Nanobody substitutions at the surface of a Mycobacteriales SGNH/GDSL hydrolase

The target was an SGNH/GDSL hydrolase family protein from Mycobacteriales, possibly a single domain of it. Its site was a largely hydrophobic surface of helices and loops that also held several acidic residues.

Target sequence: MNSDCAQAGDDVGHLVAAQLPGVTFTDLACGGTTADLVENTSTALSPATRYVSISTGGNNEDFFMDLLQNCFVTAATCTPQVRQEAEDKLDRLGARLDSTYATVRAAAPNAEIVVLGYLRLLPDRAAGCIVDVTLGQDVVDFGNHIQHRLNDEVARAAERAGFTMVNRWQDGTNSVCAPDGQRHVSITGLGPGDEALPYHPTITGRRYAAGLIVDAFLNP

Starting nanobody (VHH) sequence: DVQLVESGGGLVQAGGSLGLSCAASGTTSIILYMGWYRQAPGKQREMVATSNFLGITVYADSAKGRFTISRDNAKNTVYLQMNSLKPEDTAVYYCNYLMLRRGRGYRKYWGQGTQVTVSS

The predicted pose of the binder on its target:
């Protein structure tokens, strides 16, 4: 199975592991279904696990893939129905995260557990950026709203589970519209400074996330 | 399933021109970029030119000023106009599409390749 979580998590987890000498650390990037995550949890975690980072929720019910296909390539397909379906998926997400987080805690009862929030893809203002041409301000506003809701659901679930939430939601200055070297999210998927898949974290964004995770583990 | 078909390769004299095309069939997927790569004997495949869904183009240094990528979105077709050809442009040219597939994520597709030979 080709999973978006595998692409998003592998580089961040490697960067975190390099900064945690001599301790057991596991990164649980979001995977396909909830069943896939539960299975990975039982094989990767134990009472000996000291640190866990979790990045999950965005692949629940194809949430991100549907948004990418319908809203983040062209505005014409970002209909009210598509937007309502995304809201409905988030309405259901909290209960699924509660179940997932409970499973992780049971499998790693002694670990410091950190939940990584999702990075911000879009700026506040589309003007001056190519996304104004392709998406327009209305779709950018919706995209920011729905991504913020995703992070809110993750944050609330983390709070209910007693996990630390690492929040990488920012003011939009590192979005797809930022200059090369500053951008945390690839926009073209082409060339230097943008070599990740479109709408995936750049190396700069992955280093930033890893730093926040390490800080959370070492400065609770 | 997605199939990519290149055409337009062949033999041309140095200083000449050649146009390549590549059409995608069997797809309802969103195409994020279309591009051309080439592989000369004994060398690794290298990017020549790409164009993404935002209309941004990227050219390899060896292609700038001589090659032009263009696309016809209605036909899901990408073109490469190659001018001022040199013997070192001799290679198999491959088209490459990056698509966003529901339920499968990001997928790259490659054509079978078309031979371009530039004689001195």
């Amino acid at each position: 199975m080709n999973s978006d979580c595998a692409q998003a998590g592998d580089d961040v987890g490697h960067l975190v592991a390099a900064q945690l000498p001599g301790v057991t650390f596991t990164d649980l990037a979001c995977g396909g279904t909830t069943a896939d995550l539960v299975e990975n949890t039982s094989t990767a975690l134990s009472p000996a696990t000291r640190y866990v980072s979790i990045s999950t929720g965005g692949n629940n019910e194809d949430f991100f893939m549907d948004l990418l296909q319908n809203c983040f390539v062209t505005a014409a397909t970002c209909t009210p129905q598509v937007r309502q379906e995304a809201e409905d998926k988030l309405d259901r997400l909290g209960a699924r995260l509660d179940s997932t987080y409970a499973t992780v805690r049971a499998a790693a009862p002694n670990a410091e557990i950190v939940v990584l929030g999702y990075l911000r893809l879009l700026p506040d203002r589309a003007a001056g950026c190519i996304v104004d041409v392709t998406l327009g301000q209305d779709v950018v506003d919706f995209g920011n709203h729905i991504q913020h809701r995703l992070n809110d659901e993750v944050a609330r679930a983390a709070e209910r589970a007693g996990f630390t939430m690492v929040n990488r939601w920012q003011d939009g200055t590192n979005s797809v519209c930022a200059p090369d070297g500053q951008r945390h999210v690839s926009i073209t998927g082409l060339g230097p400074g943008d070599e990740a898949l479109p709408y995936h974290p750049t190396i700069t964004g992955r280093r930033y996330a890893a730093g926040l995770i390490v800080d959370a583990f070492l400065n609770p | 399933d997605v199939q990519l078909v290149e055409s337009g390769g062949g033999l041309v004299q140095a200083g000449g021109s050649l146009g390549l095309s590549c059409a995608a069939s069997g797809t309802t997927s969103i195409i994020l970029y279309m591009g051309w790569y080439r592989q000369a004997p004994g060398k690794q495949r290298e990017m020549v030119a790409t164009s993404n869904f935002l209309g941004i183009t990227v050219y390899a240094d060896s292609a700038k000023g001589r090659f032009t990528i263009s696309r016809d979105n209605a036909k899901n077709t990408v073109y490469l106009q190659m001018n001022s050809l040199k013997p070192e442009d001799t290679a198999v040219y491959y088209c490459n599409y990056l698509m966003l597939r529901r339920g499968r994520g990001y997928r790259k597709y490659w054509g079978q390749g078309t031979q371009v030979t530039v004689s001195s």

All structures and binding outcomes here were computational predictions, and none was measured. Residues were numbered sequentially along each chain, without an antibody numbering scheme. Each variant was made from the best binder so far, called the parent.

Variant 1. I30V/F53L/Y106L changed all three CDRs. Binder Ile30 had touched target Gln69 and Val73, and binder Phe53 also met Val73. Binder Tyr106 lay against target Leu68, Leu197 and His200 and hydrogen-bonded to the Pro198 backbone. Predicted affinity decreased. The variant could not be placed reliably, so the loss could not be traced to any contact.

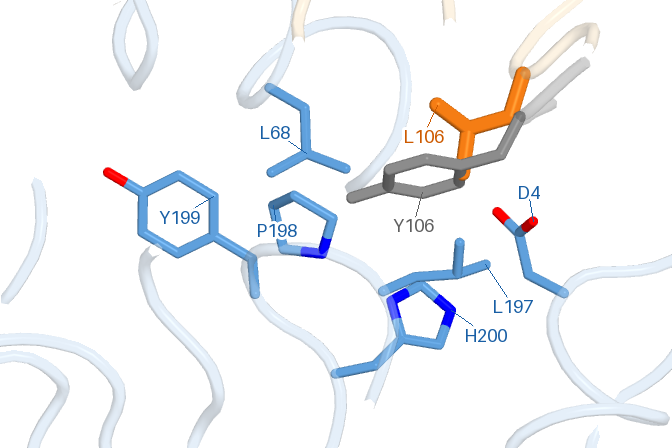
Y106L laid onto the parent's pose, with the old side chain gray, the new one orange, and target residues including Leu68, Pro198 and His200 blue. Each close-up shows one of several predicted models, with close polar atoms joined by dashes; the discussion ignores those that don't recur across predictions.

Variant 2. L32I/L54I/L98M replaced three binder leucines. Leu32 in CDR1 had grazed target Val73, Leu54 in CDR2 met target Ile130, Thr134 and Ile187, and Leu98 in CDR3 met target Leu197 and Pro198. The result was a decrease in predicted affinity, with no dependable pose. All three replacements were hydrophobic, suggesting that shape mattered at one or more positions.

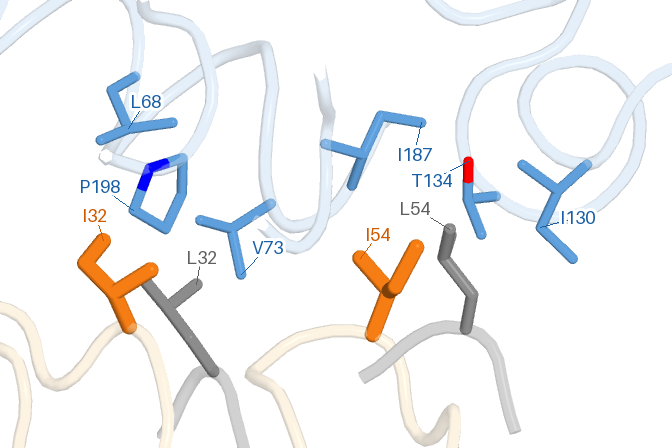
L54I/L32I with target Val73, Ile130, Thr134 and Ile187.

Variant 3. Before Y33L/G105L/Y106V, binder Tyr33 in CDR1 rested on target Leu190, binder Gly105 brushed target Asp4 and Met65, and binder Tyr106 held its starting contacts. Predicted affinity decreased sharply, and no binding mode emerged with confidence. Losing two aromatic rings or a flexible glycine could have been responsible.

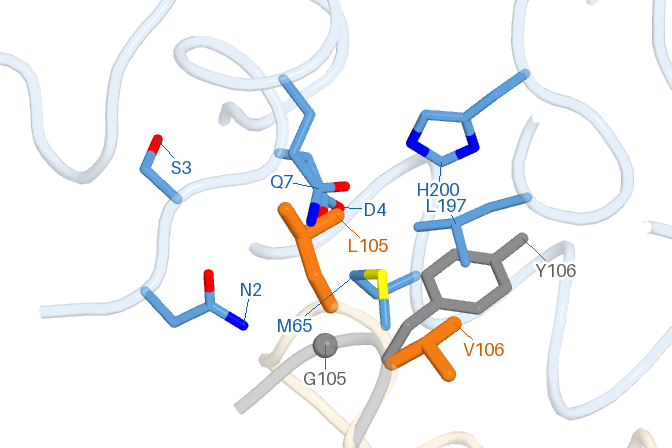
Y106V/G105L laid onto the parent's pose, with target Asp4, Met65, Leu197 and His200.

Variant 4. I30V alone shortened the binder side chain touching target Gln69 and Val73. Predicted affinity was essentially unchanged, and the parent was retained. Valine kept both contacts, which suggested that the loss in variant 1 involved its other substitutions.

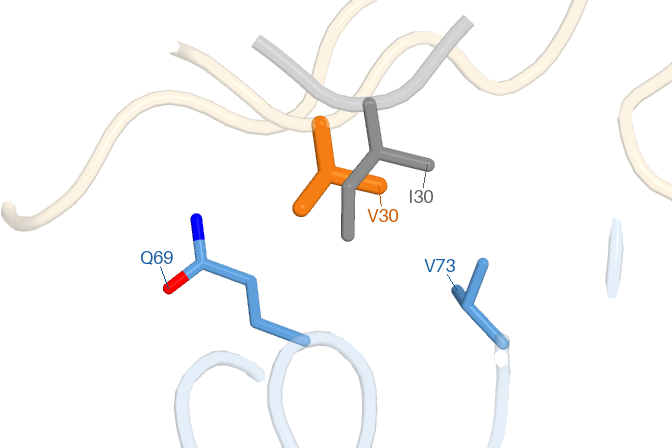
I30V with target Gln69 and Val73.

Variant 5. N52A removed a CDR2 amide that had only skimmed target Ile187, Thr188 and Leu190. Predicted affinity increased greatly, and this variant became the parent. The alanine merely grazed target Thr188, but nearby contacts changed. Binder Phe53 gained target Ile187 and Pro198, and binder Leu32 replaced Ile30 against target Val73, while binder Leu54 lost target Ile130 and Ile187. Removing a polar group with no hydrogen bond to the target may have let the loop settle differently.

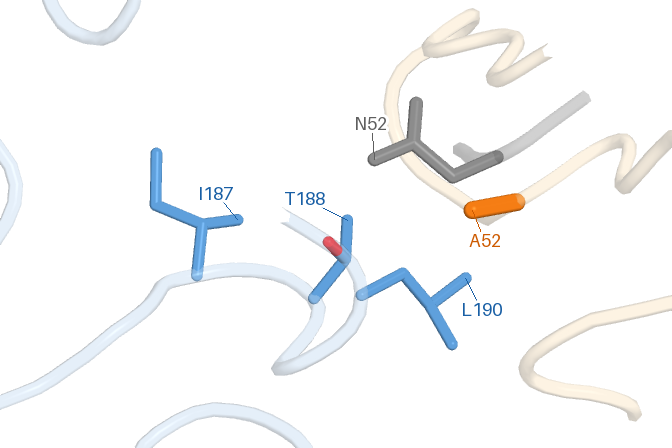
N52A with target Ile187, Thr188 and Leu190.

Variant 6. Y106A removed the CDR3 ring that now touched target Met65, Leu68, Leu197, Pro198 and His200, along with the hydrogen bond to the Pro198 backbone. Predicted affinity decreased. Alanine kept only a faint contact with target Met65, so in this parent nothing appeared to compensate for the tyrosine.

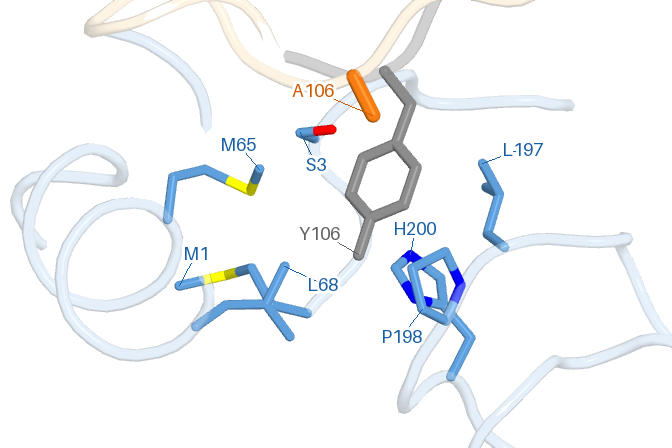
Y106A with target Met65, Leu68, Leu197, Pro198 and His200.

Variant 7. I30L/Y33R/F53P altered CDR1 and CDR2. Binder Ile30 had touched target Gln69, binder Tyr33 met target Leu190, and binder Phe53 met target Val73, Ile187, Pro198 and Tyr199. An increase in predicted affinity made this the new parent. The arginine lay along target Leu190 and Pro198 and hydrogen-bonded to the Thr188 and Ala196 backbones. The proline kept target Ile187 and Tyr199, the new leucine added target Leu68, and binder Leu54 regained target Ile130 and Ile187. Arginine plausibly suited this loop by offering both an aliphatic stem and hydrogen-bond donors, although its contribution was not isolated.

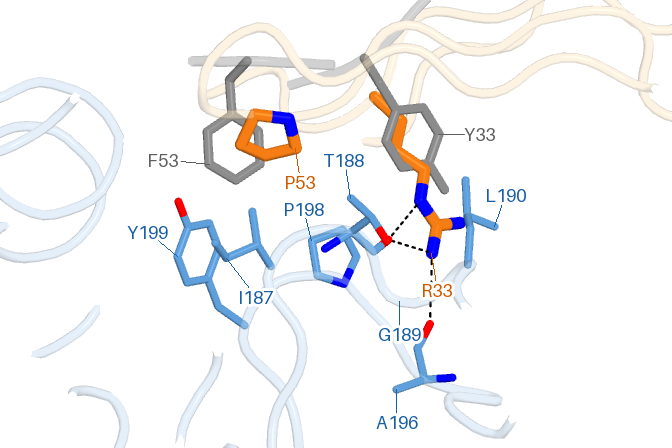
Y33R/F53P with target Ile187, Thr188, Leu190, Ala196, Pro198 and Tyr199.

Variant 8. I56V/L98S/Y106L reduced three side chains. Binder Ile56 in CDR2 had touched target Ile130, Ile187 and Thr188. Binder Leu98 and Tyr106 shared target Leu197 and Pro198, with the tyrosine also reaching target His200. Predicted affinity held about level, and the parent stayed. Packing thinned and the tyrosine's hydrogen bond disappeared, but target Glu195 gained a salt bridge from binder Arg33 and a hydrogen bond from the binder's framework Tyr37. These gains may have offset the losses.

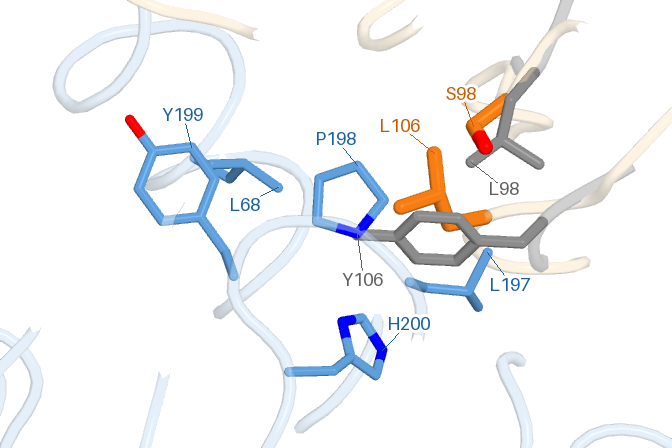
Y106L/L98S with target Leu197, Pro198 and His200.

Variant 9. P53M/Y106E replaced the proline on target Ile187 and Tyr199 and the tyrosine on target Leu197, Pro198 and His200. The pair decreased predicted affinity. The glutamate hydrogen-bonded to target His200 but left Pro198, and binder Arg33 paired with target Glu195. The methionine kept only target Tyr199, and binder Leu54 lost target Ile130 and Ile187. Looser CDR2 packing or a charge beside target Leu197 may have outweighed the new polar contacts.

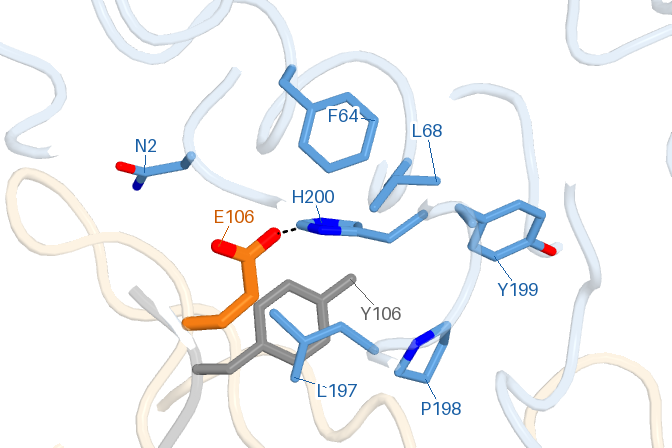
Y106E with target Leu197, Pro198 and His200.

Variant 10. L30S/L32T/P53W made CDR1 more polar and CDR2 bulkier. Binder Leu30 had touched target Leu68 and Gln69, binder Leu32 met target Leu68 and Pro198, and binder Pro53 met target Ile187 and Tyr199. Predicted affinity decreased. The tryptophan spread over target Leu68, Val73, Pro198 and Tyr199, and bonds to target Glu195 formed. However, both CDR1 positions lost target Leu68, binder Leu54 lost target Leu135, and binder Arg102 lost its salt bridge to target Asp62. Those scattered losses probably exceeded the gains.

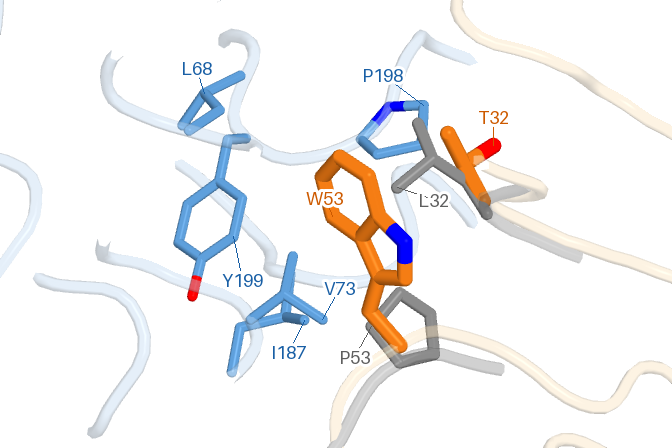
P53W/L32T with target Leu68, Val73, Ile187, Pro198 and Tyr199.

Variant 11. L100M put a longer, unbranched side chain where the CDR3 leucine had touched target Met65. Predicted affinity barely moved, so the substitution was not kept. Methionine reached target Phe64 as well as Met65, apparently without net benefit.

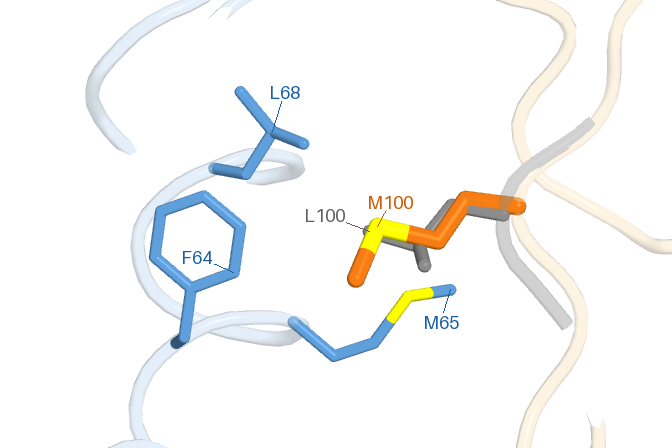
L100M with target Phe64, Met65 and Leu68.

Variant 12. P53I/L54I/R102I introduced three isoleucines. The proline had touched target Ile187 and Tyr199, and the leucine sat among target Val73, Ile130, Thr134, Leu135 and Ile187. The CDR3 arginine touched target Met65 and formed salt bridges with target Asp62 and Asp66. A large decrease in predicted affinity followed. Binder Ile53 met only target Val73, binder Ile54 lost target Val73 and Leu135, and both salt bridges vanished. Poorer fit and lost charge pairing could each have contributed.

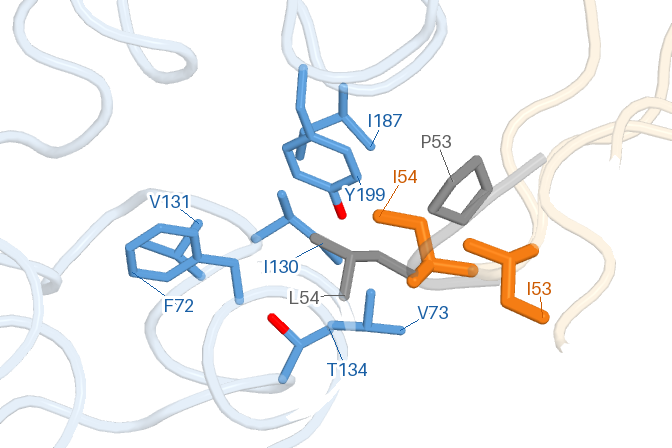
L54I/P53I with target Val73, Ile130, Thr134, Ile187 and Tyr199.

Variant 13. P53R/L54V/L98F changed the same CDR2 pair around target Ile187, plus the leucine on target Leu197 and Pro198. Predicted affinity decreased steeply, and the binder shifted on the target. The arginine touched only target Val73, the valine lost target Leu135, and the phenylalanine kept its predecessor's partners. Binder Arg102 also lost its salt bridge to target Asp62. Added bulk at binder position 53 or 98 may have forced the shift.

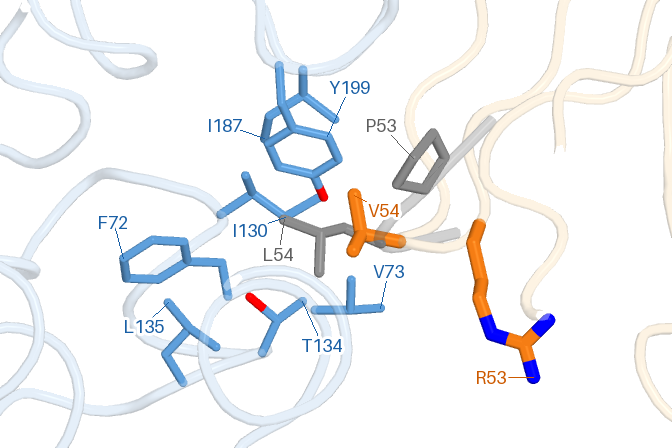
L54V/P53R with target Val73, Ile130, Leu135, Ile187 and Tyr199.

Variant 14. L54N/G105V replaced the leucine in the patch around target Ile130 and Leu135, and a CDR3 glycine with no consistent target contact. Predicted affinity decreased greatly, and the binder's placement was uncertain. An amide would probably fit that nonpolar patch poorly, though valine might also have strained CDR3.

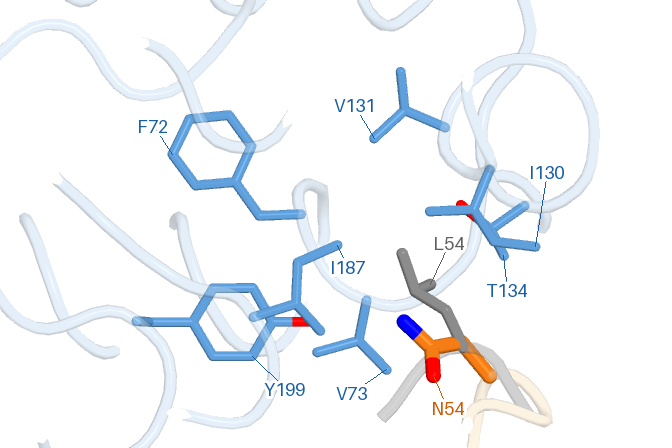
L54N with target Val73, Ile130, Thr134 and Ile187.

Variant 15. L98V/Y106A trimmed both CDR3 side chains on target Leu197 and Pro198. The tyrosine had also touched target His200 and bonded to the Pro198 backbone. Predicted affinity increased, and both substitutions were kept. Valine preserved the leucine's contacts, alanine only brushed target Leu197 and His200, and binder Leu30 lost target Leu68. Binder Arg33 formed a salt bridge with target Glu195, and binder Tyr37 hydrogen-bonded to it. Smaller side chains may have let these groups meet. Variant 6 had lacked both Arg33 and Val98, which could explain why Y106A fared differently there.

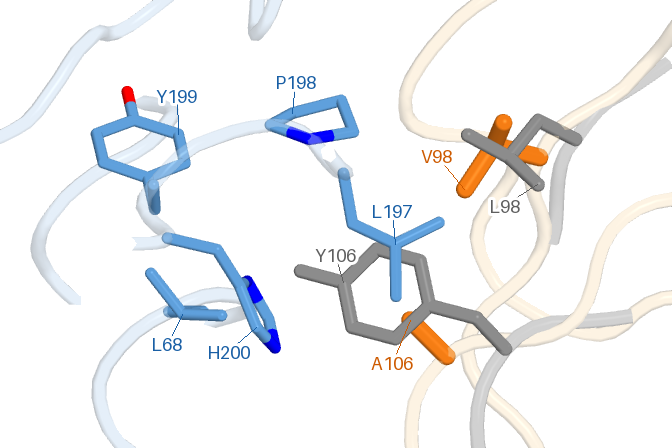
Y106A/L98V with target Leu197, Pro198 and His200.

Variant 15 was the best design overall. It carried I30L/Y33R/N52A/F53P/L98V/Y106A, with a confidently modelled interface and a large increase in predicted affinity over the start.

Final sequence: DVQLVESGGGLVQAGGSLGLSCAASGTTSLILRMGWYRQAPGKQREMVATSAPLGITVYADSAKGRFTISRDNAKNTVYLQMNSLKPEDTAVYYCNYVMLRRGRGARKYWGQGTQVTVSS

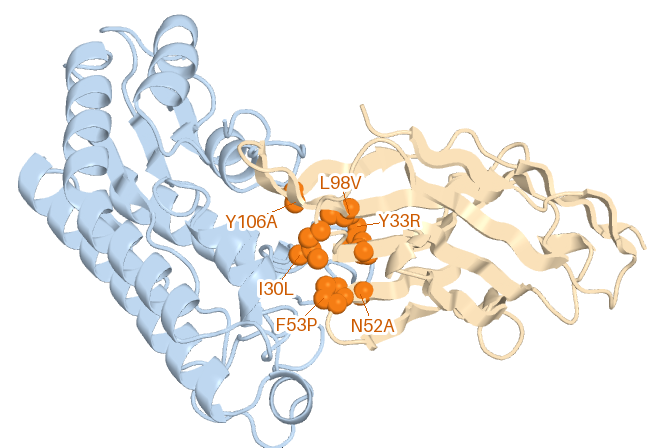
The final complex, with the target pale blue, the binder pale orange, and side chains that differed from the start as orange spheres.

The predictions favored a compact, hydrophobic CDR2. Alanine at binder position 52 gave the only gain traced to one substitution. Beside it, binder Pro53 lay on target Ile187, Pro198 and Tyr199, and binder Leu54 filled the patch around target Ile130 and Leu135. Every variant replacing that proline or leucine lost predicted affinity, although each carried other substitutions too.

Elsewhere, the predictions favored aliphatic side chains at binder positions 30, 32, 98 and 100, with some latitude at 30 and 100, and basic residues facing the target's acids. Binder Arg33 bonded to the target's loop backbone and joined binder Tyr37 and Lys108 around target Glu195. Binder Arg102 paired with target Asp62 and Asp66, and binder Arg104 with target Asp4. Reaching target Glu195 was not sufficient, since variants 8, 9 and 10 did so without a gain.

The changes to avoid, by these predictions, were combinations that enlarged binder position 53, put a polar or beta-branched residue at 54, or removed the charge at 102. Alanine at binder position 106 was disfavored as a lone substitution and favored only in the design that also had Arg33 and Val98.